# Minibinder design against the transcriptional regulator SlyA

The target was the transcriptional regulator SlyA from the Terrabacteria group.

Target sequence: MLLIRKMWLDMKGVIRTARKKINTELEPFDLTGIEGDLLFLLITGSNNLRQEQLAEQLDIGKAVVSRAVDSLESKGYVIRTRHTIDKRAYVISLTDKALKISHCITDIYDNLYNIARTGIADKDFIFVESLLSRISKNLQHNGDNSD

Starting binder: SSDEDAEELQKELKELAKDLEDLYKEKKSKFKNMMQVPELIKFLAKIAKEGKADPELIRLTLELLAIKMESDDPEIKKARRRVKRVARKAKKLE

All structures and outcomes below were computed, and none was measured.

## Step 1: K32Q+L60F

K32Q+L60F was predicted to be deleterious, and the starting design remained the parent. Binder loop residue K32 had made a backbone hydrogen bond to target Q57, while L60 in helix 3 had grazed target K123, I126 and F127. The variant could not be placed reliably, leaving the responsible change unclear.

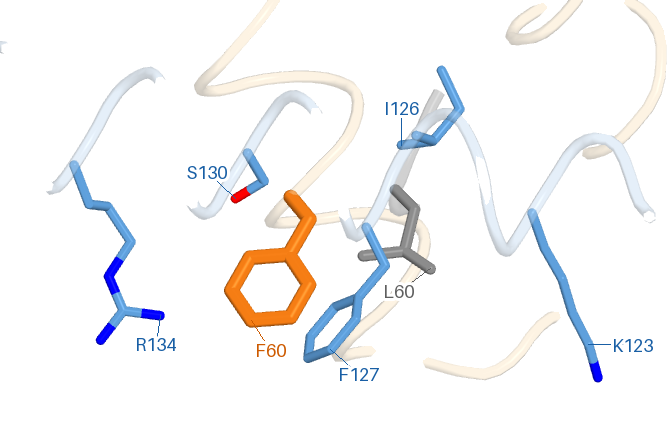
L60F near target K123, I126 and F127, with the old side chain gray, the new one orange and target residues blue. The close-ups each come from a single predicted structure, whose polar contacts are dashed; the description keeps to bonds found in a majority of the models.

## Step 2: K32R+E56D

K32R+E56D ranked about level with the parent and was not kept. R32 preserved the backbone bond to target Q57 and added a salt bridge to target E56. In helix 3, shortening the binder's own E56 removed its salt bridge to target K123. Gain and loss may have cancelled.

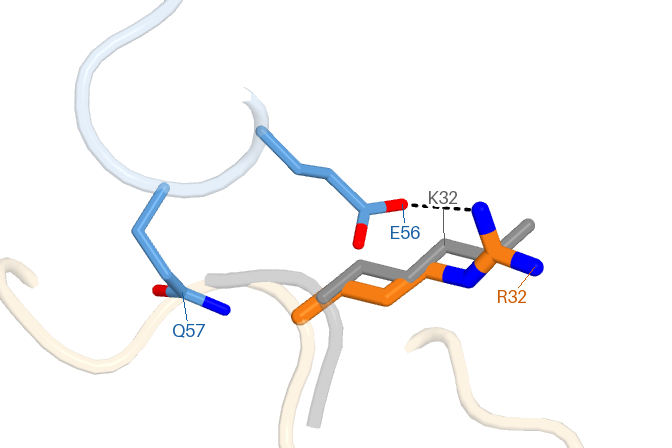
K32R with target E56 and Q57.

## Step 3: M35F+E70F

M35F+E70F was expected to reduce affinity sharply and was dropped. M35 in binder helix 2 had nestled against target F40, L41 and L58, whereas loop residue E70 had no lasting contact. No dependable complex emerged. A rigid ring may fit position 35 poorly, though E70F could also have contributed.

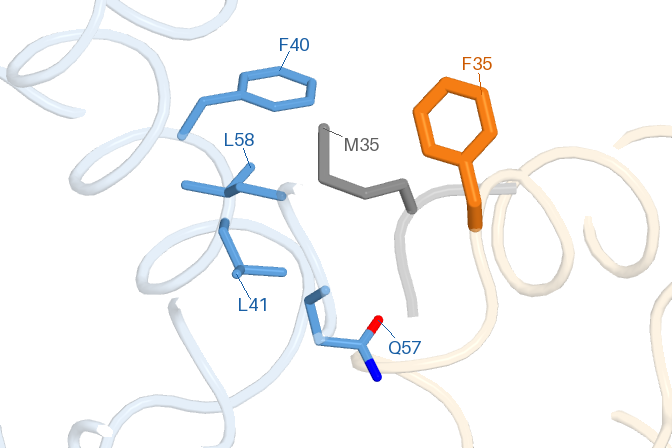
M35F laid onto the parent's pose, with target F40, L41, Q57 and L58.

## Step 4: K46E

K46E ranked lower, so the parent stood. The lysine in binder helix 2 had only brushed target D122, yet reversing its charge left the binding mode uncertain. Repulsion between the two acidic side chains is a plausible cause.

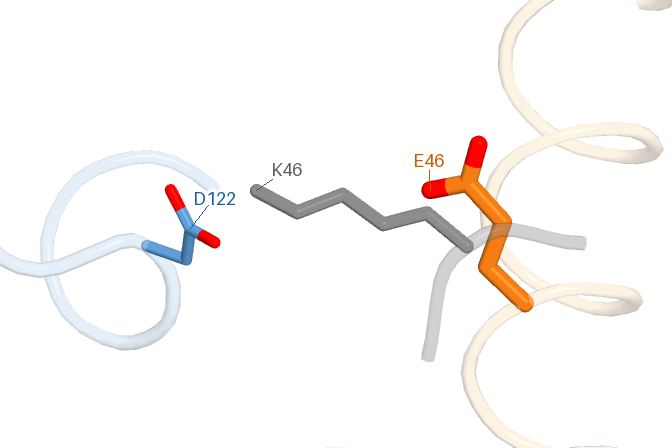
K46E beside target D122.

## Step 5: M34Y+Q36K

M34Y+Q36K was far less likely to bind, by the model, and was discarded. In binder helix 2, M34 had packed against target L41, S46, L49 and Q57, with a backbone bond to Q57, while Q36 had hardly reached target E129. The variant had no convincing placement. Disturbing the well-packed methionine seems the likelier cause.

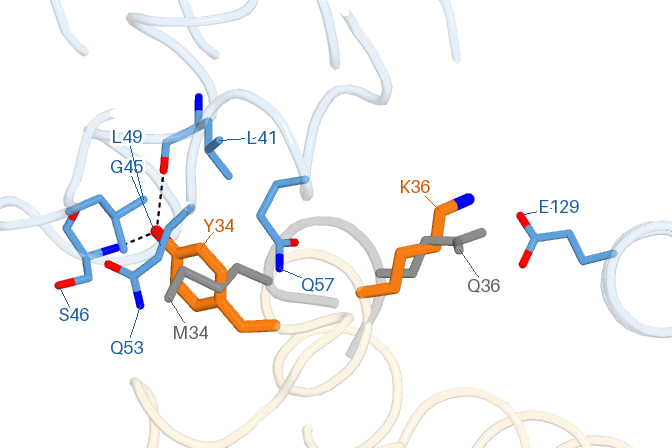
M34Y+Q36K with target L41, S46, L49, Q57 and E129.

## Step 6: Y24W+D54Q

Y24W+D54Q was predicted to be neutral and was not adopted. In binder helix 1, tryptophan skimmed target G45 as tyrosine had. Loop residue 54 lost its salt bridge to target K123, which suggests that this pairing was dispensable.

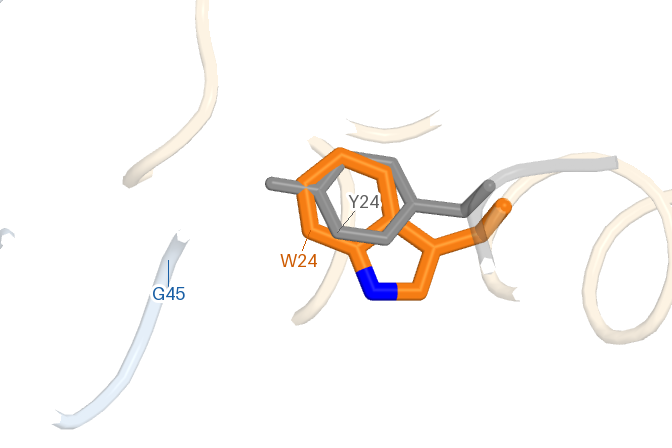
Y24W near target G45.

## Step 7: K28Q+L64I

K28Q+L64I left the ranking essentially unchanged, and the parent stayed. Q28 in binder helix 1 still lay against target S46 but lacked the lysine's hydrogen bond to the G45 backbone. I64 in helix 3 covered target I126, E129 and S130, like leucine. Binder F31, M35 and K68 also lost contacts, so the contacts alone do not explain the tie.

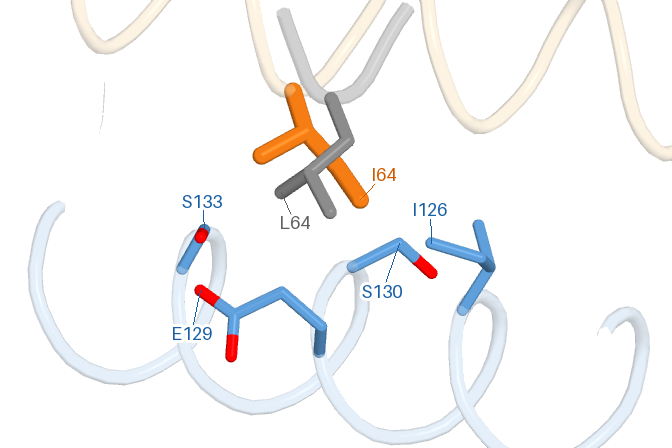
L64I with target I126, E129, S130 and S133.

## Step 8: I67E

I67E was expected to enhance affinity and became the new parent. Isoleucine in binder helix 3 had rested on target S133, whereas glutamate formed a salt bridge with target K137. Binder K68 lost its hydrogen bond to S133, but an acid apparently suited this polar patch better than a hydrocarbon.

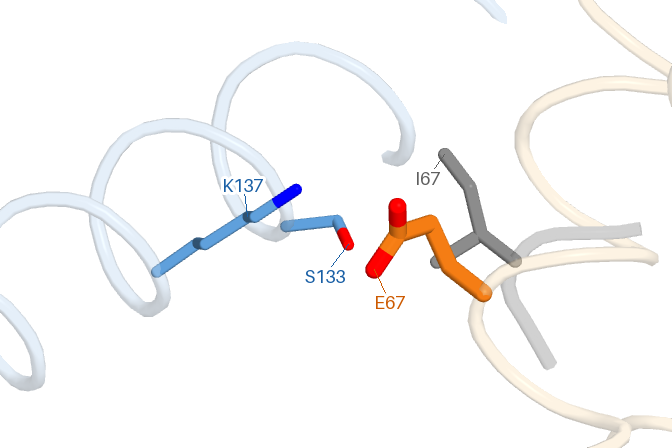
I67E with target S133 and K137.

## Step 9: M35L+P38R

M35L+P38R ranked higher and was carried forward. In binder helix 2, L35 retained packing on target F40 and L41 and exchanged L58 for T44. P38 had made no persistent contact, but arginine lay against T44 and hydrogen-bonded to its backbone. Binder K28 also gained packing on target G45 and S46. The fit around T44 probably improved, although neither change was tested alone.

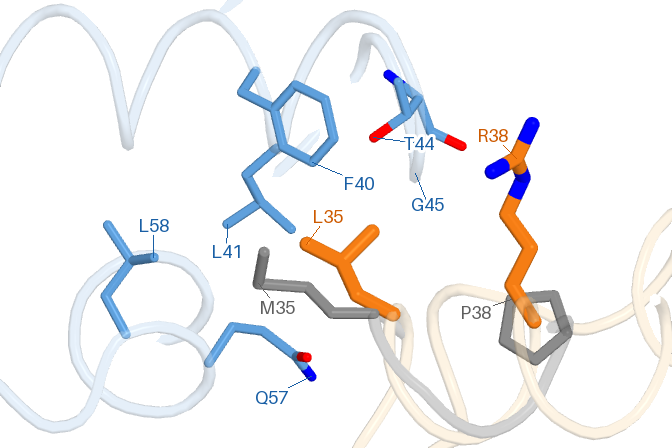
M35L+P38R with target F40, L41, T44 and L58.

## Step 10: F31N+L40F

F31N+L40F was expected to hurt considerably and was rejected. The binder loop lost the backbone bond from position 31 to target Q57, and position 40 in helix 2 lost its faint contact with target I126. Binder K28 also disengaged from target G45 and S46. The F31 ring may have held the loop in shape, but L40F could share the blame.

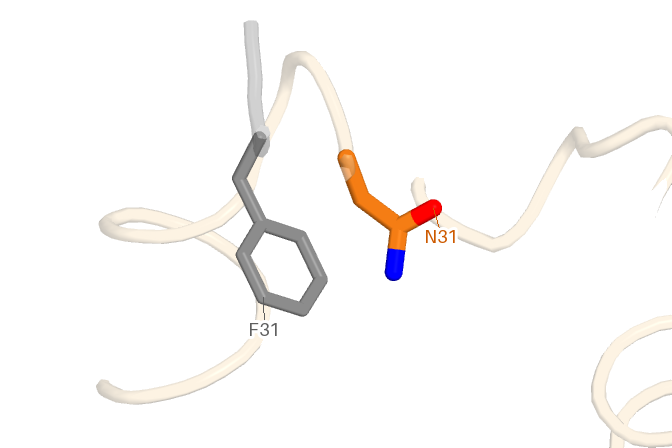
F31N, with no target residue close enough to be drawn.

## Step 11: Y24R

The model ranked Y24R lower, and the parent was retained. Where tyrosine had grazed target G45, arginine hydrogen-bonded to the backbone of target T44. Binder K28, however, lost its bond to the G45 backbone. Since tryptophan had been tolerated, an aromatic residue here may support K28 better than another positive charge.

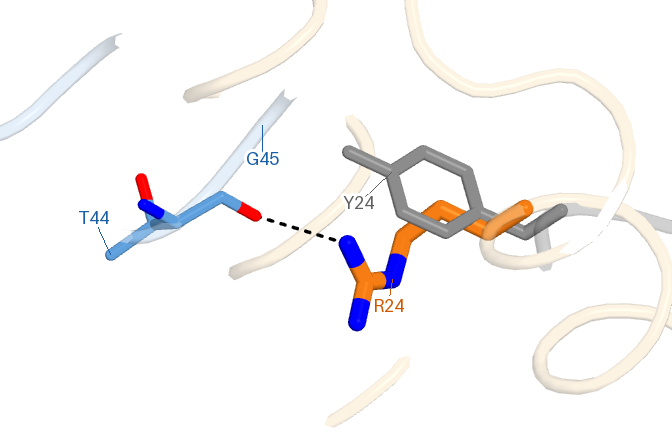
Y24R with target T44 and G45.

## Step 12: F31H+D54G

F31H+D54G was predicted to be strongly deleterious and was set aside. These binder loop residues had supplied a backbone bond to target Q57 and a salt bridge to target K123, respectively. The variant's position on the target was unresolved. Losing that bridge had been tolerated in step 6, so suspicion again fell on replacing F31, though glycine might also have loosened its own loop.

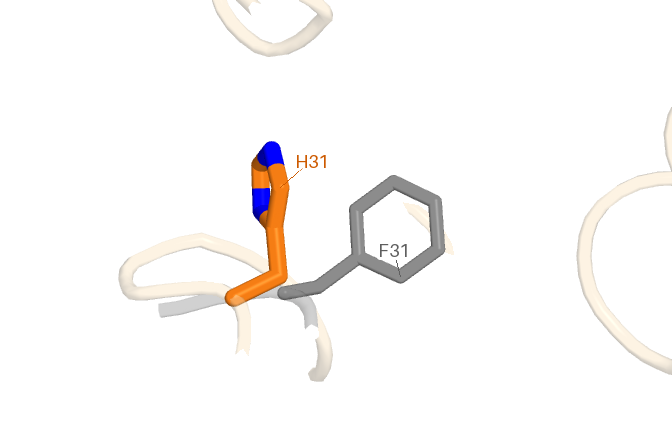
F31H, with no target residue near enough to show.

## Step 13: M34F+L57E

M34F+L57E was less likely to bind, by the model, and was not kept. Binder F34 gained packing on target L41 but lost S46 and the backbone bond to Q57. Binder K28 also left S46. In helix 3, E57 still touched target K123 but gave up the leucine's hydrophobic contact with I126. Either change could explain the decline.

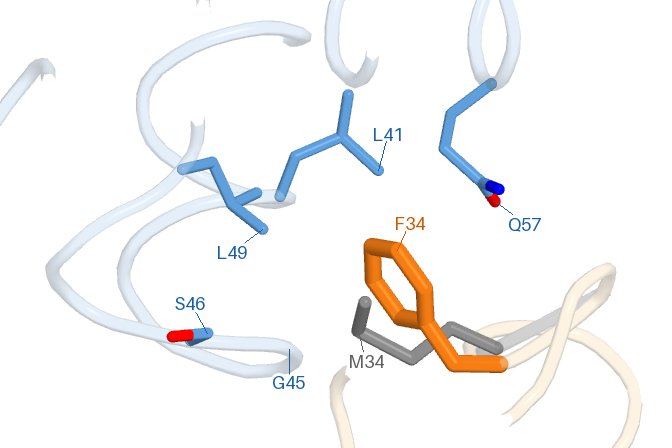
M34F with target L41, G45, S46, L49 and Q57.

## Step 14: S29D+L57Y

S29D+L57Y was predicted to be beneficial and replaced the parent. S29 in binder helix 1 had skirted target L49 and Q53, while D29 made a backbone hydrogen bond to Q53. Y57 kept the packing on target K123 and I126 and extended it to D122, plausibly through its broader ring. Binder E56 lost its salt bridge to K123. The credit could not be divided between the changes.

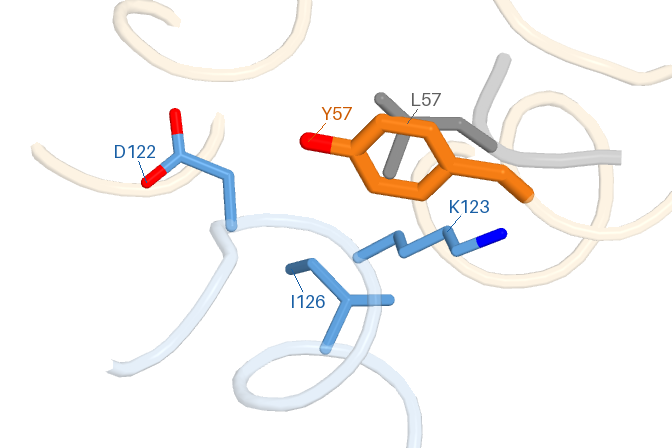
L57Y with target D122, K123 and I126.

## Step 15: D22E

D22E made no appreciable difference to the ranking, so the parent stood. Neither acid at this position in binder helix 1 contacted the target consistently.

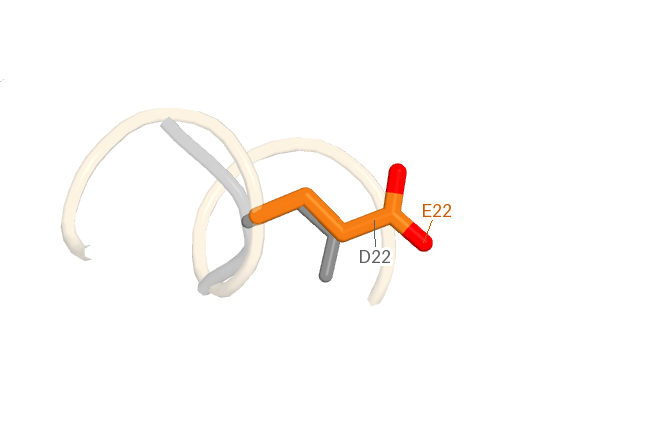
D22E, with no target residue within drawing range.

## Step 16: L35Y+E39Y

L35Y+E39Y was expected to reduce affinity and was dropped. Binder Y35 kept target F40 and hydrogen-bonded to target Y113, but lost L41. Position 39, also in helix 2, had no stable contact before or after. Together with step 3, this suggests that aliphatic side chains suit position 35 better than rings.

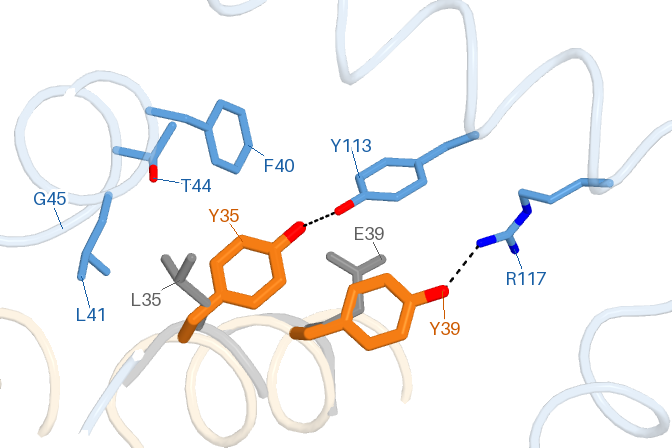
L35Y+E39Y with target F40, L41 and Y113.

## Final design

The best design came from step 14 and carried S29D+M35L+P38R+L57Y+I67E. It ranked far higher than the start, with a confidently predicted interface.

Final binder: SSDEDAEELQKELKELAKDLEDLYKEKKDKFKNMLQVRELIKFLAKIAKEGKADPEYIRLTLELLAEKMESDDPEIKKARRRVKRVARKAKKLE

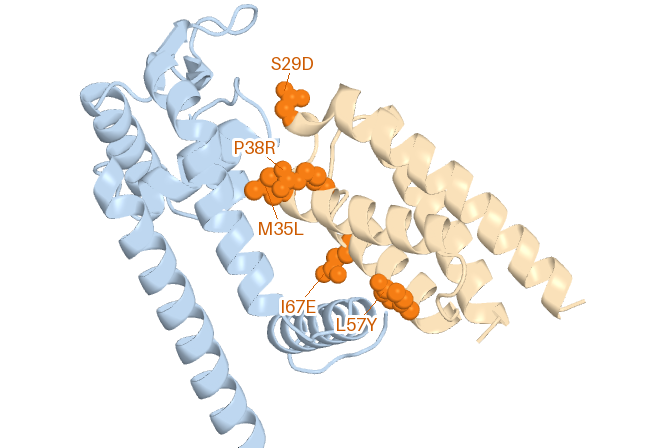
The final complex, with the target pale blue, the binder pale orange and side chains that differ from the start as orange spheres.

## What the target wants from a binder

Around target F40 to Q57, the predictions favored flexible or compact hydrophobic side chains, with binder M34 against G45, S46, L49 and Q57, and L35 against F40 and L41. Long basic residues supplied hydrogen bonds, K28 to the target's G45 backbone and R38 to T44. Backbone bonds tied binder D29 to target Q53, and binder F31, K32 and M34 to Q57.

Along the target helix from D122 to K137, they favored hydrophobic cover from binder F43, Y57 and L64 over I126, with L60 on S130. Charged residues flanked this patch. Binder K46 formed a salt bridge with target D122 in the final model, and E67, which first paired with K137, ended up hydrogen-bonded to S133.

The predictions disfavored an acid at binder position 46 and arginine at 24. On evidence from paired changes only, they also argued against rings at 34 or 35, an acid at 57 and replacing F31. Salt bridges to target K123 appeared expendable, and a new hydrogen bond did not ensure a higher ranking when established contacts were lost.